Designing a minibinder for a nitrogen regulatory protein

The starting design is a 70-residue minibinder with two helices set against a nitrogen regulatory protein from Pseudomonadota. Nothing here has been tested at the bench: the structures and all effects on binding come from computation.

Target sequence: MLLIDLLTPHRTAVGVNVSSKKRLLERLAADLAEGQGEAVQQAIFESLFAREKLGSTGLGRGVAIPHGRTPGLHSAVGAFLRLSEAVDFNAIDGTPVDLIFALAVPEHFSHQHLILLSQLAEMFGDADFCQRLRAIPDSAGLYALLAEWQLTHAAA

Starting binder: MTKIQKELLPLYEKIIKRLFSIFKRLVKEAKNNKKMGKKEIAKEVKALLLNFLAAKQIYTIDNIELVKAN

In silico complex, binder last:
């Protein structure tokens, strides 16, 4: 399973404004729940929030990978946001976050969950790639760049 | 070592190899690039170390949560 398999252009956005970490998680839950109703959205939010309470998912250098194992969810979904202004996320390096790749996965996920997190850490540990993500003007280009990265690193 | 820990070992090794590769690249760039002074190099090394520690903490918490699910 590849990260790009979890995204759609509709769950990829630039120019997002949120006022706080909690508001960011609320927005992510709305995006991840796309069309599945308020009960699914609330369950995703609660799983993201509960995971963040155990320890920040900030990777440093302005990147976060919020995620949660959501009861009642049947398939993994992803969302990618670029914020207009970075938000404090309690990352270990103290840097507020503006690049966010969020995941909601079924509660029974184990191996696939960790593989997806490993791919996220590899992708966002590349400072040059993160610079390119910050330079893309629209959500379609952002989605295409994420797909390009996956293709060039899937063979490794 | 639990079954889950054994399954996670390759993922931890991948993260460590990647951190080492990033560190080697930073050292190589410092040797070849006169634009980077000692203070700038130290900042980049610290950033790489903090990125590794953040990734390690994330995997550690998620591993604990997976063990609880079993």
């Amino acid at each position: 399973m590849l990260l790009i398999d979890l995204l759609t252009p509709h769950r990829t956005a630039v120019g997002v404004n949120v006022s706080s970490k909690k508001r960011l998680l609320e927005r992510l839950a709305a995006d991840l729940a796309e069309g599945q109703g308020e009960a699914v959205q609330q369950a995703i939010f609660e799983s993201l929030f509960a995971r963040e309470k155990l320890g920040s998912t900030g990777l440093g250098r302005g990147v976060a990978i919020p995620h949660g194992r959501t009861p009642g969810l049947h398939s993994a979904v992803g969302a990618f946001l670029r914020l207009s202004e970075a938000v404090d996320f309690n990352a270990i390096d103290g840097t507020p976050v503006d690049l966010i790749f969020a995941l909601a996965v079924p509660e029974h996920f184990s191996h696939q969950h960790l593989i997806l997190l490993s791919q996220l850490a590899e992708m966002f540990g590349d400072a040059d790639f993160c610079q390119r993500l910050r330079a893309i003007p629209d959500s379609a280009g952002l989605y295409a760049l994420l797909a390009e990265w996956q293709l060039t690193h899937a063979a490794a | 070592m639990t079954k889950i820990q054994k399954e996670l070992l390759p993922l931890y090794e991948k993260i460590i190899k990647r951190l080492f590769s990033i560190f080697k690249r930073l050292v190589k760039e410092a040797k070849n690039n006169k634009k980077m002074g000692k203070k700038e190099i130290a900042k980049e090394v610290k950033a790489l170390l903090l990125n590794f520690l953040a990734a390690k903490q994330i995997y550690t918490i998620d591993n604990i949560e997976l063990v609880k699910a079993n």

Helix 2 of the binder makes most of the initial contacts. Its L50, A54, I58, I61, E65 and L66 rest on a surface that includes the target's L54, L59, I65, I92 and L114. Its E44 and D62 form salt bridges with target R61 and R51, respectively, and its N51 hydrogen-bonds to the backbone of target L59. From helix 1, R18 reaches the backbone of target A121 and G125. Each step changes one binder residue in the parent sequence, the best design up to that point.

Step 1. How would you describe the impact of A47Y on binding? Prediction: negative, most likely. A47, in helix 2, only grazes target R61, and with tyrosine there the binder has no reliable placement. The ring may need more room than the site offers. The parent keeps alanine.

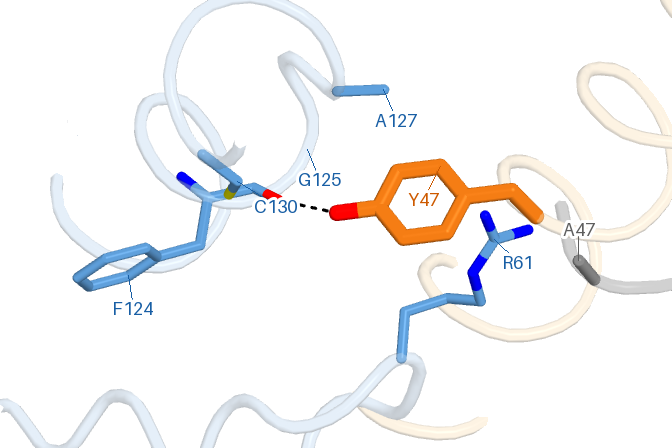
A47Y near target R61, F124 and G125, with the old side chain gray, the new one orange and target residues blue. Throughout, dashed lines are the polar contacts of just the one model drawn; the text follows the consensus of the predictions, so the two can differ.

Step 2. Does D62N compromise recognition of the target? Prediction: yes, severely, so D62 stays. This helix 2 aspartate pairs with target R51, hydrogen-bonds to target H67 and touches target L117. With asparagine, the binding pose becomes uncertain. The two side chains have nearly the same shape, which suggests that the negative charge is what matters.

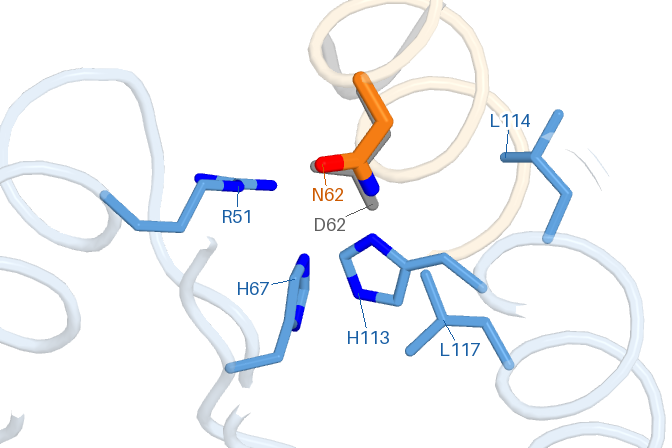
D62N with target R51, H67 and L117.

Step 3. True or false: N70H weakens binding to the target. Prediction: false; binding barely shifts. Position 70 ends the binder in a loop, where neither asparagine nor histidine keeps a lasting contact with the target. The change is not adopted.

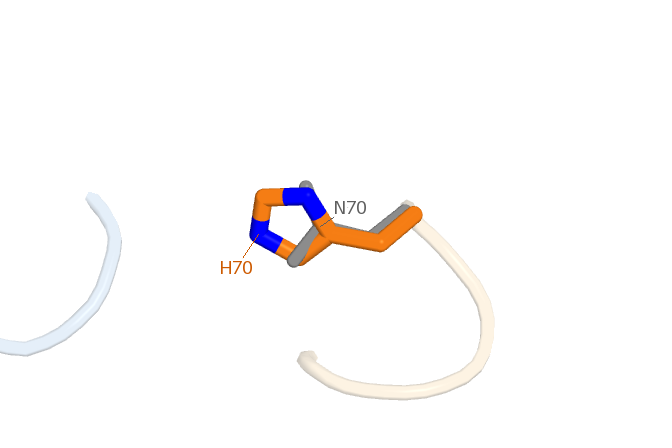
N70H, with no target residue near enough to draw.

Step 4. What is the expected binding outcome of I61Y? Prediction: probably much diminished binding. I61, in helix 2, lies against target R51 and L54, whereas the tyrosine variant finds no convincing pose. A broad, rigid ring may fit poorly where the compact isoleucine sits, and the parent keeps I61.

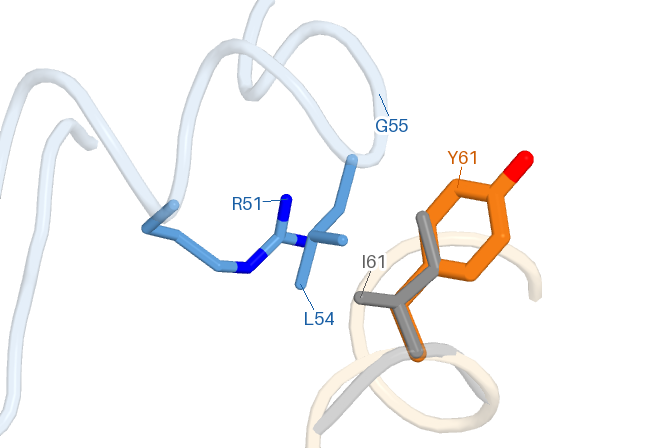
I61Y with target R51, L54 and G55.

Step 5. If we make A54Y, do we lose affinity? Prediction: yes, affinity falls sharply. The methyl group of A54, in helix 2, nestles against target L59. With tyrosine, the complex cannot be modelled with confidence, plausibly because the ring holds the two surfaces apart. Alanine stays.

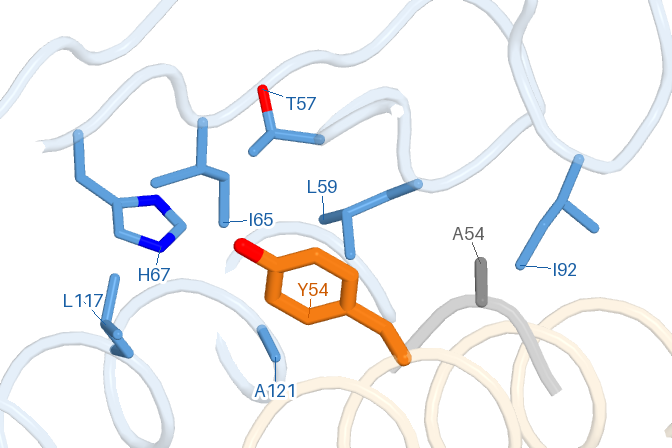
A54Y among target T57, L59, I65 and H67.

Step 6. Y59L: keep or toss, binding-wise? Prediction: keep; binding improves greatly. The helix 2 tyrosine only skims target L114 and S118, but leucine packs against target L114 and L117. Helix 1 also gains contacts, with L11 meeting target I115 and S118, and I15 meeting target S118. The smaller aliphatic side chain seems to let both binder helices settle onto this largely hydrophobic face. This is the new parent sequence.

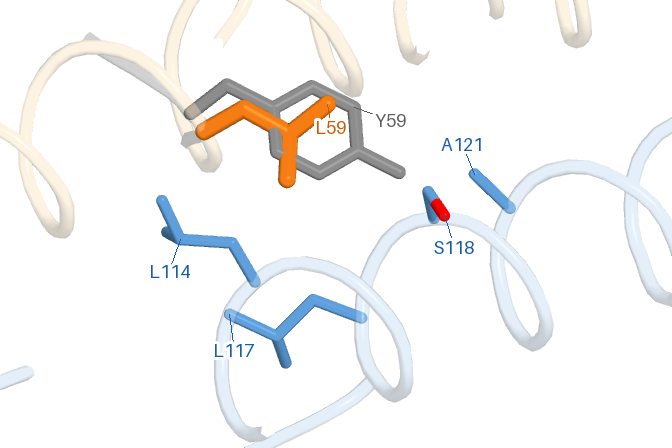
Y59L with target L114, L117 and S118.

Step 7. What impact does I61F have on binding? Prediction: strongly negative, most likely, so I61 stays. Phenylalanine touches target R51 and L54 just as isoleucine does, but binder I15 loses target A121 and binder L59 loses target L114. Taken with step 4, this points to the aromatic ring, with or without a hydroxyl, as the likely problem.

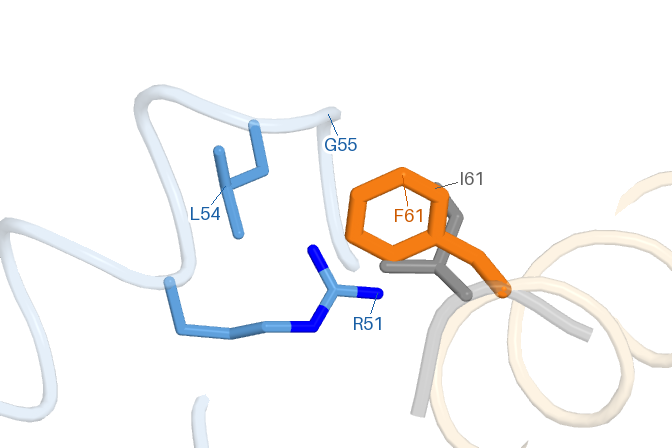
I61F with target R51, L54 and G55.

Step 8. Does N51D compromise recognition of the target? Prediction: yes, badly. N51, in helix 2, hydrogen-bonds to the backbone of target L59, and the aspartate variant has no dependable pose. Asparagine can donate a hydrogen bond while charged aspartate can only accept one, which may explain the loss. The parent keeps N51.

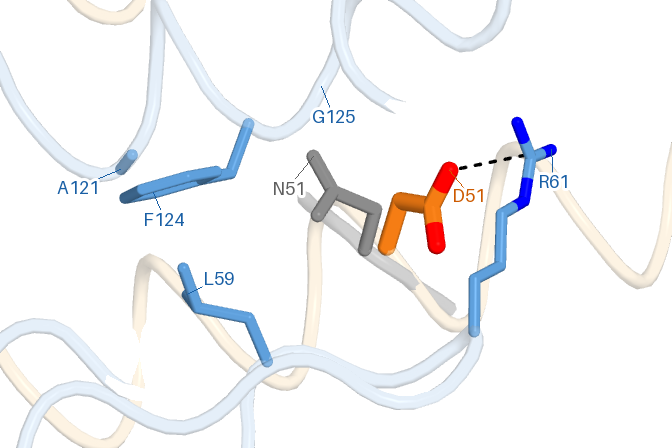
N51D with target L59, R61 and F124.

Step 9. True or false: R18K makes this a weaker binder. Prediction: false; binding is about the same. In the current parent, R18 of helix 1 touches target E122, forms a salt bridge with target D126 and hydrogen-bonds to target H153. Lysine does all of this too, though it no longer packs on H153 and binder K14 loses target E122. Either positive side chain appears adequate, and arginine remains.

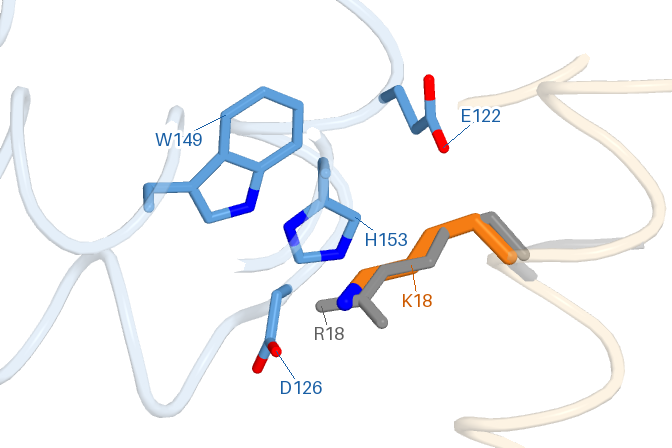
R18K with target E122, D126 and H153.

Step 10. What binding outcome should we expect from E65D? Prediction: probably diminished binding. Both the glutamate and the shorter aspartate rest on target L54 from helix 2, and binder D62 even gains a contact with target H113. These contacts do not account for the decline. E65 stays.

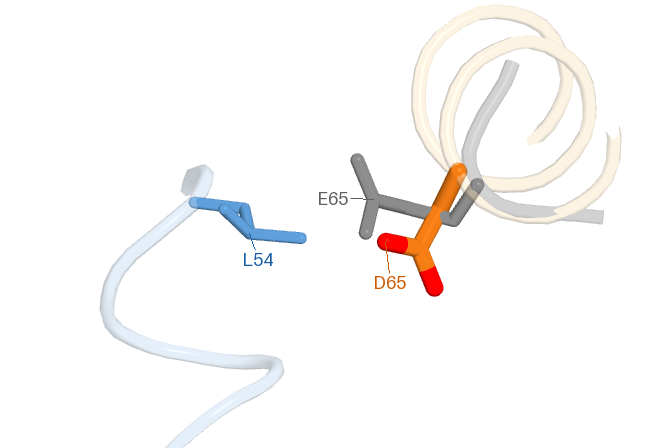
E65D beside target L54.

Step 11. If we make R25H, do we lose affinity? Prediction: yes, affinity falls, so R25 stays. From helix 1, the arginine forms salt bridges with target D126 and D128. Histidine, shorter and mostly uncharged, holds no contact, which probably leaves this acidic patch without a partner. Binder I15 also loses target S118 and A121, and binder L19 loses target G125.

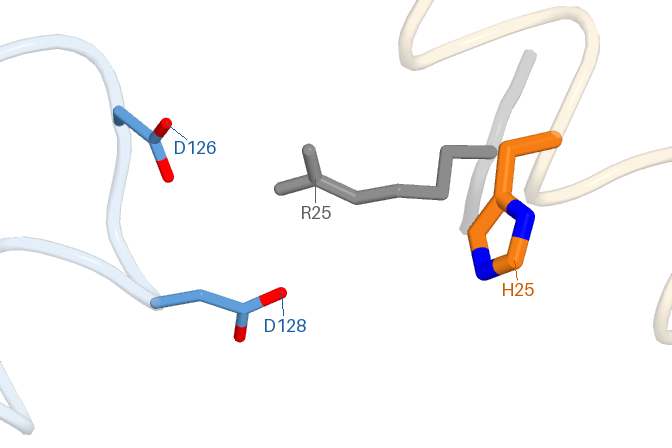
R25H with target D126 and D128.

Step 12. L11H: keep or toss, as far as binding goes? Prediction: toss; binding worsens. L11, in helix 1, sits on target L114, I115 and S118. Histidine keeps those partners and adds a hydrogen bond to S118, but binder K14, I15 and L19 each lose contact with part of the target. The new bond apparently does not make up for putting a polar ring on a greasy patch.

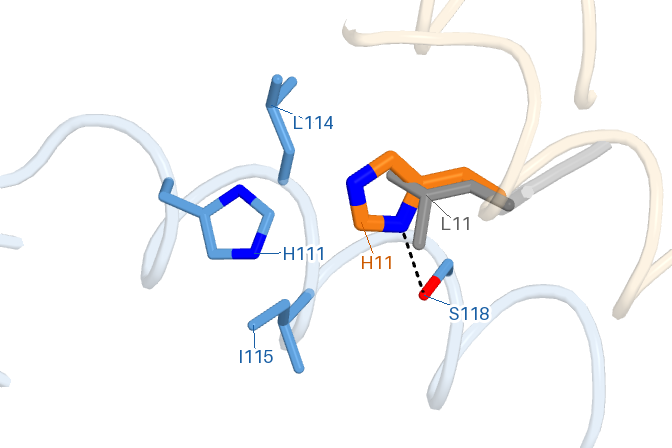
L11H with target L114, I115 and S118.

Step 13. How would you describe the effect of L26K on binding? Prediction: strongly positive, most likely. L26, in helix 1, has no consistent partner, while the long lysine hydrogen-bonds to the backbone of target G125. The helix's contacts shift as well: L8, L11 and I15 gain target S110, H111 and L114, respectively, while L11, K14 and I15 give up target S118, E122 and A121. The lysine may anchor the helix in a more favorable position. This variant becomes the parent sequence.

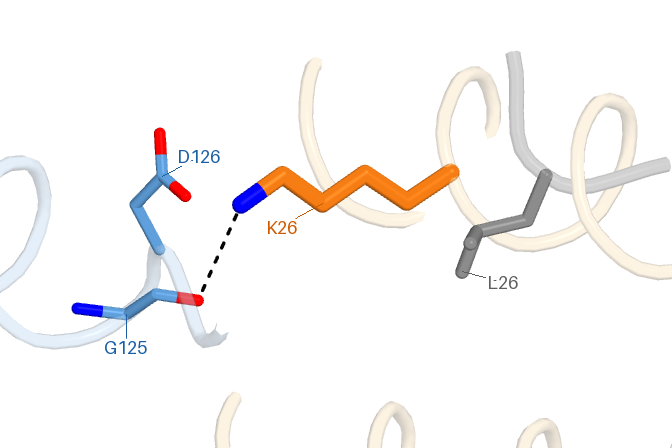
L26K with target G125 and D126, the old binder laid onto the new pose.

Step 14. Does L59D compromise recognition of the target? Prediction: yes, heavily, so leucine stays. Binder L59 packs against target L117, but aspartate holds on to nothing. The contacts helix 1 gained in step 13 disappear, although binder L8 now meets target L114 and binder A47 meets target R61. A charge is probably unwelcome beside the target's leucines.

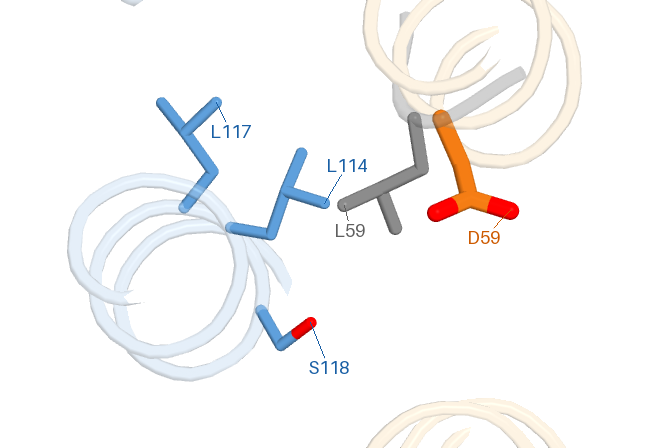
L59D with target L114, L117 and S118.

Step 15. True or false: L50F weakens binding. Prediction: false; binding hardly moves. Leucine and phenylalanine both lie against target I92 and D93, so this helix 2 site seems to have room for a ring without rewarding it. The parent keeps L50.

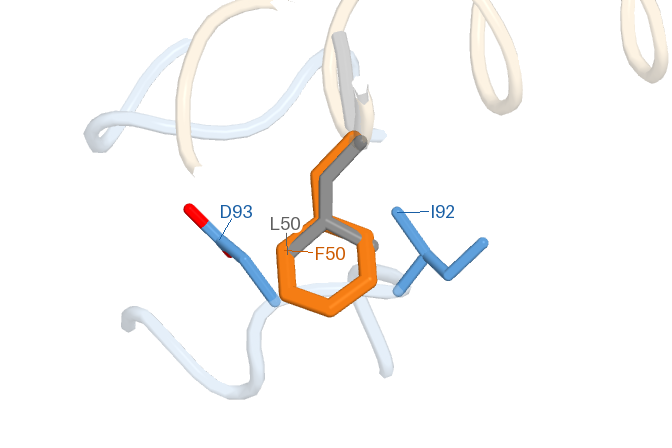
L50F with target I92 and D93.

Step 16. What is the expected binding outcome of E65D, now that the parent carries K26? Prediction: probably unchanged binding. This time aspartate trades glutamate's packing on target L54 for a salt bridge with target R69, while binder D62 loses a hydrogen bond to target H113. The gain and losses may cancel, and comparison with step 10 suggests that a change's effect can depend on its parent. E65 is retained.

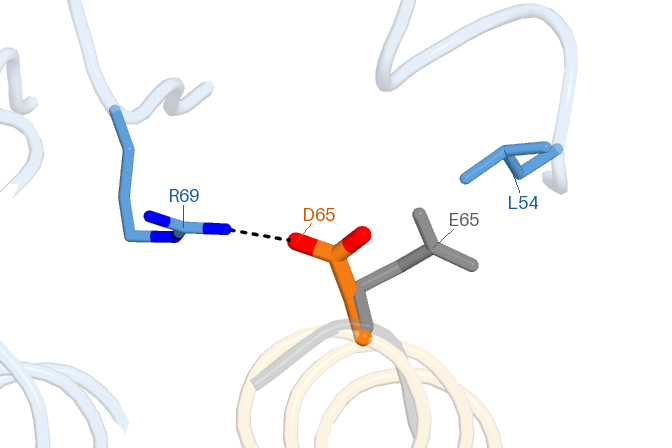
E65D with target L54 and R69.

Step 17. If we make E44I, do we lose affinity? Prediction: yes, a great deal, so E44 stays. The helix 2 glutamate forms a salt bridge with target R61, whereas uncharged isoleucine makes no stable contact. Helix 1 also reverses the packing gains and losses of step 13. The charge pair may therefore help position the whole binder.

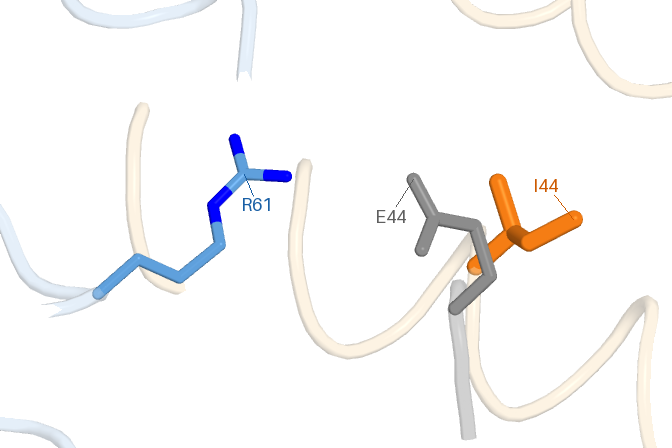
E44I beside target R61.

Step 18. L59I: keep or toss, binding-wise? Prediction: either, since binding is essentially unaffected; the parent keeps leucine. Isoleucine only brushes target L114, L117 and S118, where leucine packs on L117. Given the results with tyrosine and aspartate, a medium-sized aliphatic side chain seems to matter more than any particular contact.

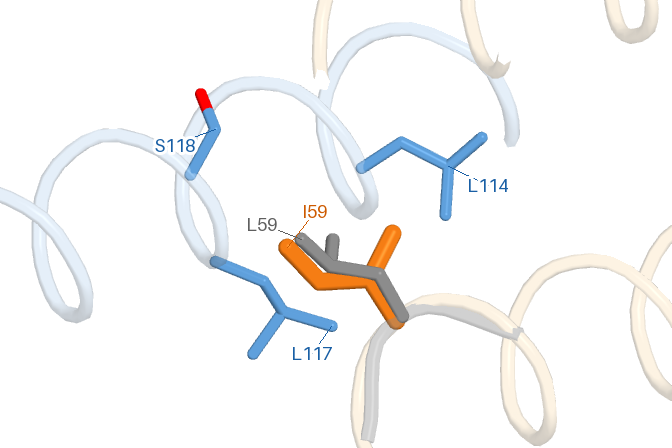
L59I with target L114, L117 and S118.

Step 19. What impact does L48M have on binding? Prediction: negligible, most likely. Leucine and methionine are similar in size and character, and both barely reach target R61 from helix 2. The change is not carried forward.

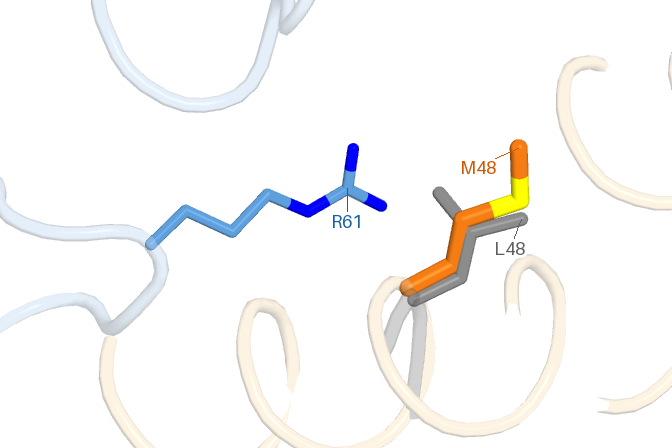
L48M near target R61.

The best design overall is the one from step 13, carrying Y59L and L26K. Its interface is modelled with confidence, and it is predicted to bind far better than the starting design.

Final binder: MTKIQKELLPLYEKIIKRLFSIFKRKVKEAKNNKKMGKKEIAKEVKALLLNFLAAKQILTIDNIELVKAN

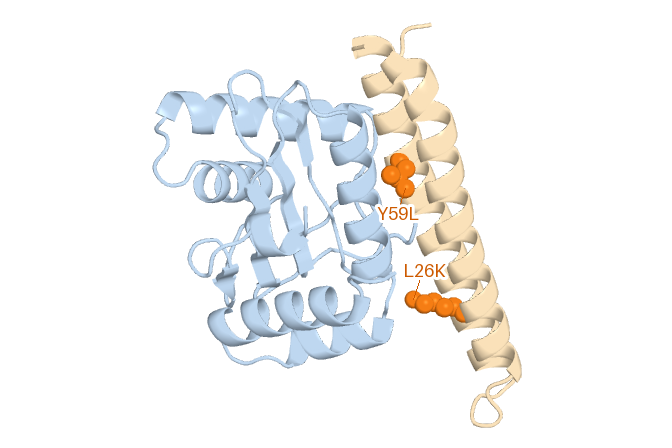
The final complex, with the target pale blue, the binder pale orange and the side chains that differ from the start as orange spheres.

What does this target want from a binder? The predictions favor negative charges at binder positions 44 and 62, facing target R61 and R51, and asparagine at 51 for the backbone of target L59. Between and around these anchors they favor a close nonpolar fit: alanine at 54, isoleucine at 61, and leucine or isoleucine at 59, opposite target L114 and L117. Binder I58 and L66 also pack at the interface, though neither is varied here. On helix 1, the predictions favor leucine at 11 and long, positive side chains toward the target's acidic stretch from E122 to D128: arginine or lysine at 18, arginine at 25 and lysine at 26.

They disfavor tyrosine at binder positions 47, 54 and 59, either aromatic residue tried at 61, aspartate at 51 or 59, histidine at 11 or 25, and loss of the charge at 44 or 62. Aspartate at 65 offers no predicted gain, while positions 48, 50 and 70 tolerate the changes tried.